# Substitutions in a minibinder against EspC

The target is excreted virulence factor EspC (type VII ESX diderm) from Actinoplanes.

Target sequence: MRSEPAHASEGHAIGTADGRLVADCVKLWQAGEYQLKPLAARYGAVVTEILRAEPGLSALGRDPMLGGPYGPFHAAWQALTDEAIRVLRTTSENLSATADVLILASELYAGADRDNAVAFEAERGRIEDAKNGAGPR

Starting binder: VLEKLKETNEAYGEFSSKIAAILARPKKMEEEGEDEEEAEKERERQREEVAEIADEAVARAERDEEELFN

Co-folded model of the target and the binder:
């Protein structure tokens, strides 16, 4: 009757965690963190490049062959550029918001049970280590 | 290209709204029922609904990467 070292281990194996639920939560987190957030960043990068090119594009819209700074081409060129930037920025924001709610959902669903939360965080850590290339020190 | 970008914008806004709405529901379901089996089925259904929306969002994102950035 002396110690039952294995009885405390009924939970030490991941068998007390719902493995399917944990895997589903990891999938939700990966969708947000590694699928949607990088795409949001790509939209943001496009906005940055448009803004970098803006002075040259504005000068083109003022070309005398196209009606100069007060001609209809300049106004249309500027309006198109402004609208594209607005849509790209908003799309980047919507992608980030979707990613954030997916990550939140994964944490809420896994966090409802301590054993699931532990298993979920362990798996996230493994995946982050693999993707970030945490090399030897 | 601008019209495709606007469609993409609206799709991602809709995904985030749907998921947020589902996340707002689950705790109220537990308080309504003394029938624990029915409450657990509803929680599982809601988790599956979020997973389906996530799959749609990822599929859209993969298509957008292929069409808009390649």
């Amino acid at each position: 009757m002396r110690s039952e070292p294995a009885h405390a281990s009924e939970g030490h194996a991941i068998g007390t965690a719902d493995g399917r639920l944990v895997a589903d939560c990891v999938k939700l987190w990966q969708a947000g963190e590694y699928q949607l957030k990088p795409l949001a960043a790509r939209y943001g990068a496009v906005v940055t490049e448009i803004l970098r090119a803006e002075p040259g594009l504005s000068a083109l819209g003022r070309d005398p062959m196209l009606g100069g700074p007060y001609g209809p081409f300049h106004a249309a060129w500027q309006a198109l550029t402004d609208e594209a930037i607005r849509v790209l920025r908003t799309t980047s924001e919507n992608l980030s918001a979707t990613a954030d709610v997916l990550i939140l959902a994964s944490e809420l669903y896994a966090g409802a049970d301590r054993d699931n939360a532990v298993a979920f965080e362990a798996e996230r850590g493994r995946i982050e280590d693999a993707k970030n290339g945490a090399g030897p020190r | 290209v601008l019209e495709k970008l606007k469609e993409t914008n609206e799709a991602y806004g809709e995904f985030s709204s749907k998921i947020a709405a589902i996340l707002a529901r689950p705790k109220k379901m537990e308080e309504e029922g003394e029938d624990e089996e029915e409450a657990e089925k509803e929680r599982e259904r809601q988790r599956e609904e979020v997973a389906e929306i996530a799959d749609e969002a990822v599929a859209r994102a993969e298509r957008d990467e292929e069409e808009l950035f390649n």

All structures and effects described here are computed predictions, and none has been checked by experiment.

## G to S at position 13, V to Q at position 50

Problem: Is this pair bad news for predicted binding?

Solution: Yes, very bad news, and the starting design stays. In the binder's third helix, V50 rests against target L28 and Y109. Q50 hydrogen-bonds to Y109 but loses L28, while first-helix position 13 only grazes target N94 in either form. A polar amide probably suits the hydrophobic patch poorly, though the pair's effects cannot be separated.

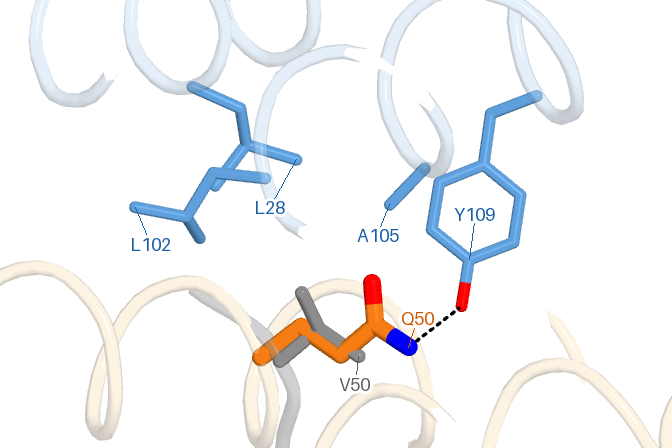
V to Q at position 50, with the old side chain gray, the new one orange, and target L28, L102, A105 and Y109 blue. Throughout, dashed lines are the polar contacts of just the one model drawn; a bond that most other predictions lack is treated as absent in the text.

## Y to L at position 12, E to Q at position 62

Problem: Is this mutant predicted to bind more or less avidly?

Solution: Less avidly, so it is dropped. The binder's first-helix Y12 lies against target T91, N94 and L95, with a backbone hydrogen bond to T98. The smaller leucine keeps only N94 and L95, and neighboring contacts shift. Third-helix position 62 stays peripheral, suggesting that the lost ring matters more.

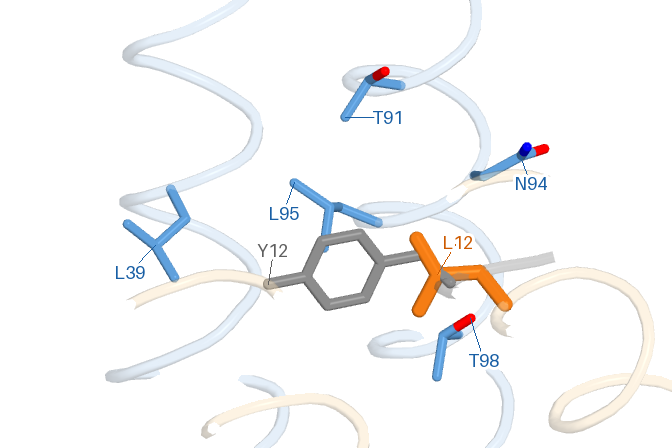
Y to L at position 12, with target L39, T91, N94, L95 and T98.

## Q to V at position 46

Problem: Before this goes on an order sheet, is it expected to hurt binding?

Solution: Yes, predicted binding suffers, and valine is not kept. Either residue at this third-helix position only brushes target Y109, but binder V50 loses its packing against that tyrosine. The cost may therefore be indirect.

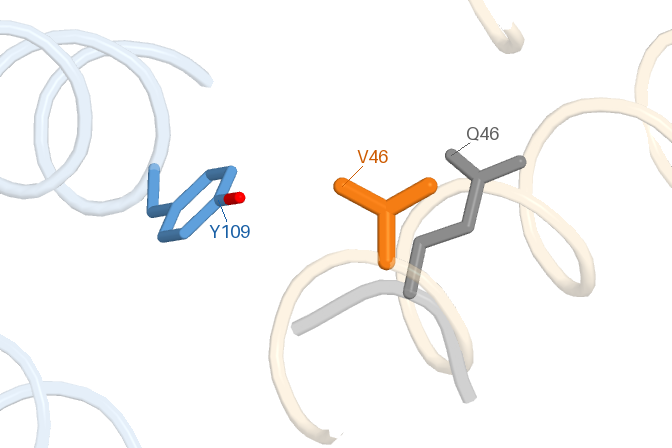
Q to V at position 46, with target Y109.

## L to F at position 68

Problem: Is this substitution bad news for predicted binding?

Solution: No, it's good news, and the mutant becomes the best design so far. At the end of the binder's third helix, both side chains make only glancing contact with target Y43. An aromatic ring may suit a neighboring tyrosine, but the contacts do not explain the gain.

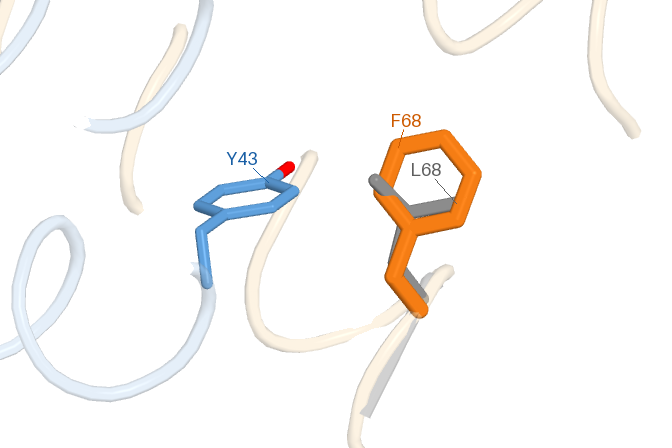
L to F at position 68, with target Y43.

## L to D at position 23

Problem: With aspartate here, is the binder predicted to hold on more or less avidly?

Solution: Far less avidly, so leucine stays. The binder's first-helix L23 nestles among target L104, A105, L108 and Y109, whereas D23 merely skims A105 and Y109. A short, charged side chain probably leaves this greasy patch uncovered and is costly to remove from water.

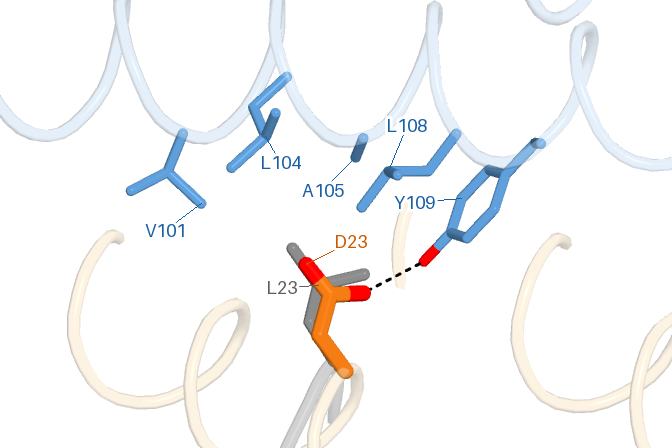
L to D at position 23, with target V101, L104, A105, L108 and Y109.

## L to F at position 2, I to V at position 19

Problem: Would ordering this pair mean weaker predicted binding?

Solution: No, it is predicted to help, and both substitutions join the best design so far. In the binder's opening loop, L2 contacts target V87, while the larger F2 reaches L80 and A84. First-helix V19 keeps isoleucine's partners, target V101 and L102. Nearby, binder L5 gains target Y43 and V87, and binder N9 gains a hydrogen bond to T91. Better hydrophobic coverage is a plausible cause, but neither substitution is tested alone.

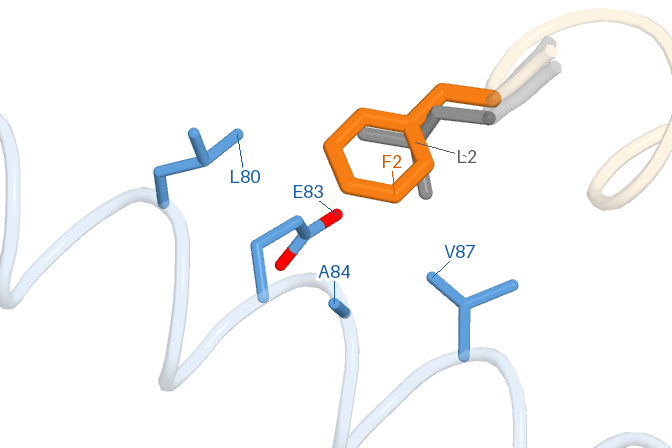
L to F at position 2, with target L80, E83, A84 and V87.

## F to W at position 68, F to M at position 69

Problem: Are these substitutions bad news for predicted binding?

Solution: Yes, they are, and both phenylalanines stay. At the binder's C-terminal end, W68 makes fuller contact than F68, reaching target Y43 and V46. However, F69 covers target L39, R42, Y43 and V46, and the flexible M69 finds no lasting partner. Losing that broad ring probably outweighs anything tryptophan adds.

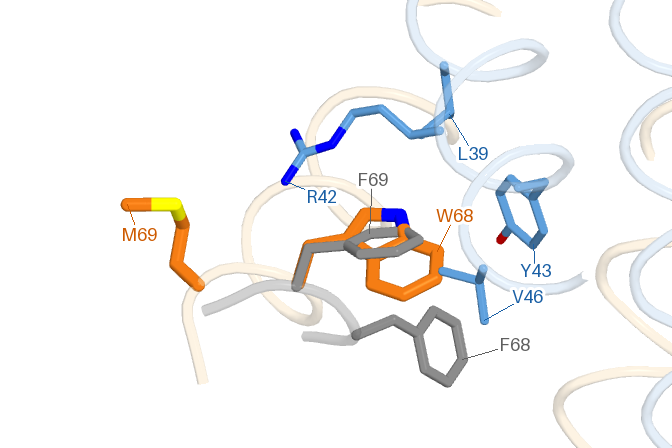
F to W at position 68 and F to M at position 69, with target L39, R42, Y43 and V46.

## F to S at position 15, S to A at position 16

Problem: Does the model have this mutant binding more or less avidly?

Solution: Apparently neither, and the best design so far stands. In the binder's first helix, position 15 only grazes target T98 whether large or small. A16 fits against target A97 and T98 just as serine does, so little interface is at stake.

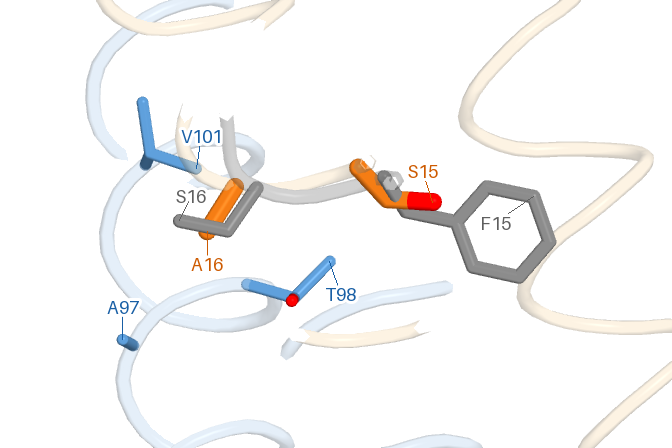
S to A at position 16 and F to S at position 15, with target A97, T98 and V101.

## E to K at position 7, N to A at position 9

Problem: Before this pair is ordered, is it expected to hurt binding?

Solution: No, it actually improves predicted binding, and both are carried forward. In the binder's first helix, position 7 has no persistent target contact with either charge. A9 gives up asparagine's side-chain hydrogen bonds to target T91 and N94, but keeps the packing against T90 and T91 and the backbone bond to N94. Binder Y12 gains contact with T91, and binder S16 a backbone bond to T98. Small, helix-favoring alanine may seat the helix better, though lysine could also contribute.

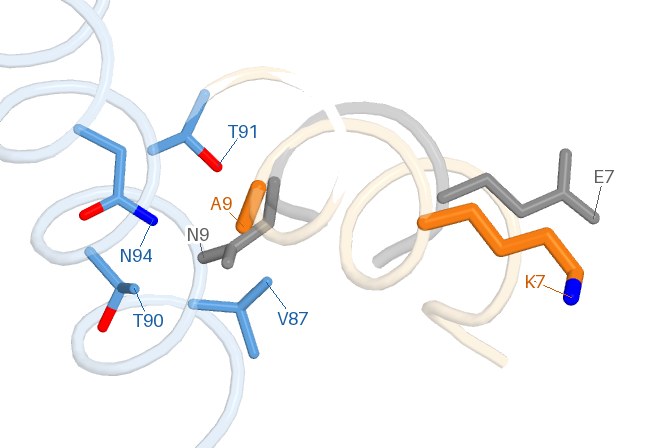
N to A at position 9 and E to K at position 7, with target V87, T90, T91 and N94.

## G to Y at position 13, D to Y at position 64

Problem: Are two new tyrosines bad news for predicted binding?

Solution: Yes, and neither is kept. The binder's third-helix Y64 leans on target Y43, which aspartate scarcely reaches, while Y13 still only brushes target N94. Binder Y12 trades target T91 for T98, and binder S16 loses its backbone bond to T98. The added bulk may shift the first helix, but which tyrosine is responsible is unclear.

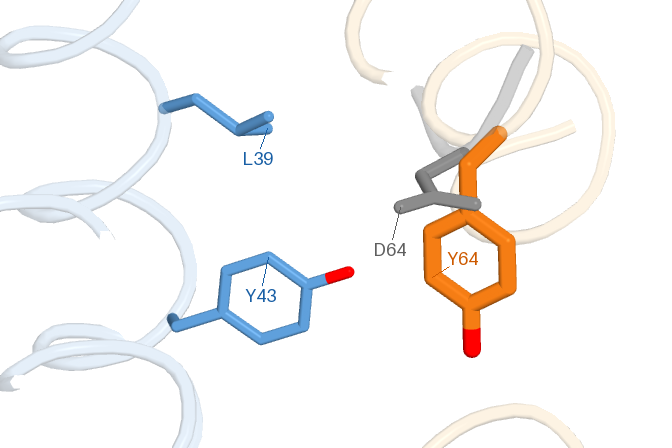
D to Y at position 64, with target L39 and Y43.

## A to V at position 54, D to Y at position 64

Problem: Is this mutant expected to bind more or less avidly?

Solution: Far less avidly, it seems, and it is discarded. No reliable bound arrangement emerges, so its contacts are unknown. The binder's third-helix A54 sits against target L102, where branched valine may not fit. Y64, replacing an aspartate at the fringe of target L39 and Y43, also appears in the previous weakened mutant and may share the blame.

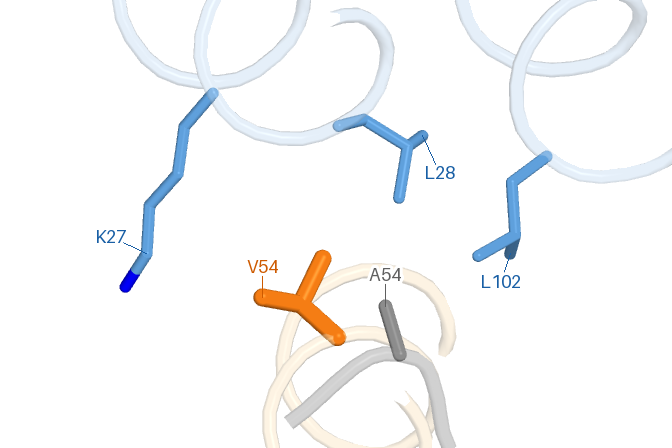
A to V at position 54, laid onto the earlier design's pose, with target K27, L28 and L102.

## L to A at position 5

Problem: Would ordering alanine here cost any predicted binding?

Solution: No, it's essentially neutral, and leucine stays. The binder's first-helix L5 touches target Y43, V87 and L88, while A5 only skims V87 and T91. The contacts do not explain why losing this hydrophobic packing costs so little.

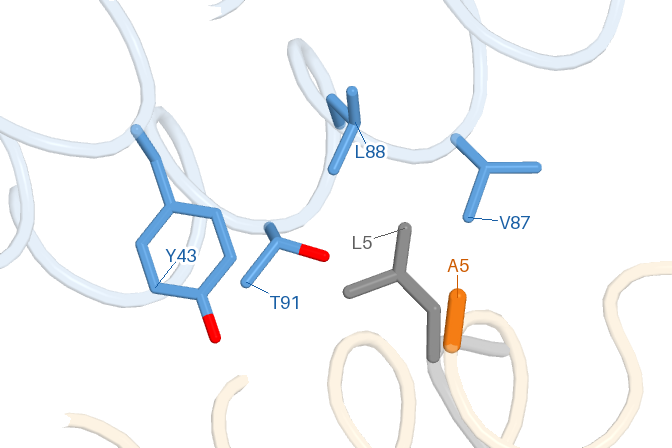
L to A at position 5, with target Y43, V87, L88 and T91.

## K to E at position 6

Problem: Is this charge reversal bad news for predicted binding?

Solution: No, neither good nor bad, so lysine remains. The binder's first-helix K6 forms a salt bridge with target E83 but lies near the positive R86. E6 pairs with R86 and lies near the negative E83. Either charge meets both attraction and repulsion, which probably evens things out.

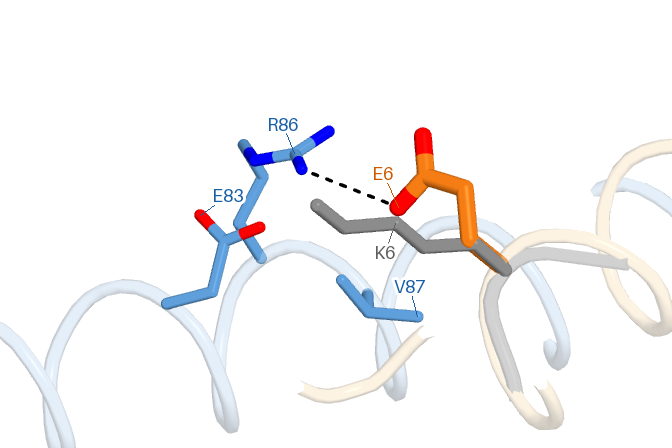
K to E at position 6, with target E83, R86 and V87.

## S to A at position 16

Problem: With this substitution alone, is modelled binding more or less avid?

Solution: It looks unchanged, and serine stays. Binder A16 preserves the packing against target A97 and T98 and the backbone hydrogen bond to T98. The hydroxyl therefore seems dispensable.

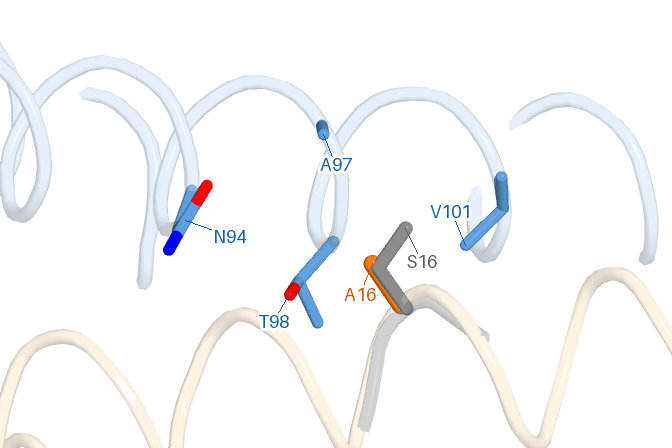
S to A at position 16, with target N94, A97, T98 and V101.

## G to L at position 13, F to L at position 15

Problem: Before these leucines go on the order sheet, do they hurt predicted binding?

Solution: No, they make little difference and are not adopted. Like the residues they replace, binder L13 and L15 only graze target N94 and T98, respectively. Binder A57 gains target L36, while binder S16 loses its backbone bond to T98. Position 13 apparently has room for more than glycine.

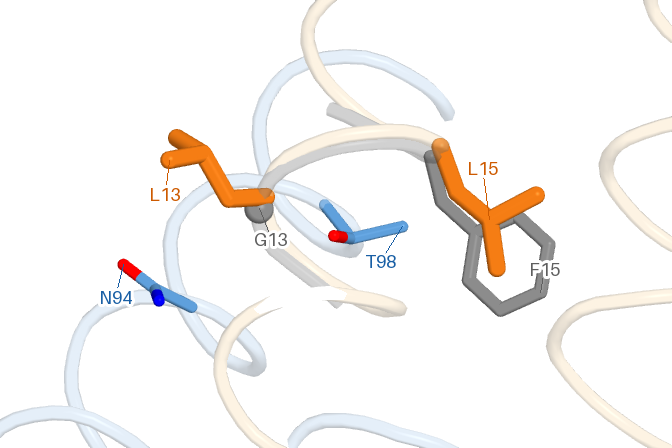
G to L at position 13 and F to L at position 15, with target N94 and T98.

## Q to F at position 46, F to M at position 68

Problem: Is this pair bad news for predicted binding?

Solution: No, nor is it good news, and the best design so far stands. Binder F46 remains at the fringe of target Y109. Binder M68 lies against target Y43, as F68 does in the current design, though binder L5 loses that contact. Methionine seems able to stand in for the ring, unless the two substitutions offset each other.

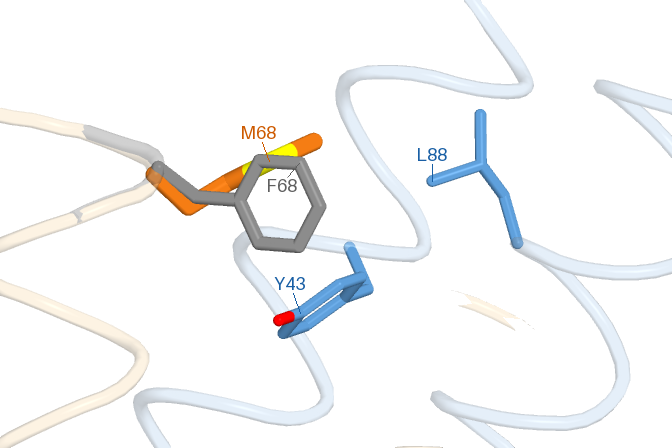
F to M at position 68, with target Y43 and L88.

## What EspC wants from a binder

The best design overall carries L to F at position 2, E to K at position 7, N to A at position 9, I to V at position 19 and L to F at position 68. It is predicted to bind far better than the starting design, with a confidently modelled interface.

Final binder: VFEKLKKTAEAYGEFSSKVAAILARPKKMEEEGEDEEEAEKERERQREEVAEIADEAVARAERDEEEFFN

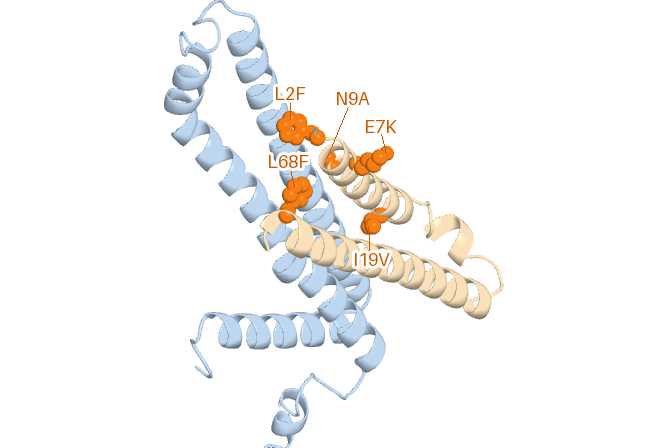
The whole final complex, with the target pale blue, the binder pale orange and side chains that differ from the start as orange spheres.

The predictions favor a largely hydrophobic face built from the binder's first and third helices. The clearest requirement is a nonpolar residue such as L23 against target L104, A105, L108 and Y109. Mostly from paired substitutions, they also favor binder V50 against target L28 and Y109, V19 against V101 and L102, and aromatic rings at binder positions 2 (by target L80 and A84), 12 (by T91 to L95), and 68 and 69 (around Y43). Small residues suit binder positions 9, 16 and probably 54.

Binder positions 5, 6 and 15 appear tolerant. The modelled salt bridges from binder D55 to target K27 and from binder E65 to target R42 remain untested.

The predictions argue against charge at binder position 23 and valine at 46, and less certainly against a polar residue at 50, added bulk at 54, tyrosine at 64, and removal of the rings at 12 or 69.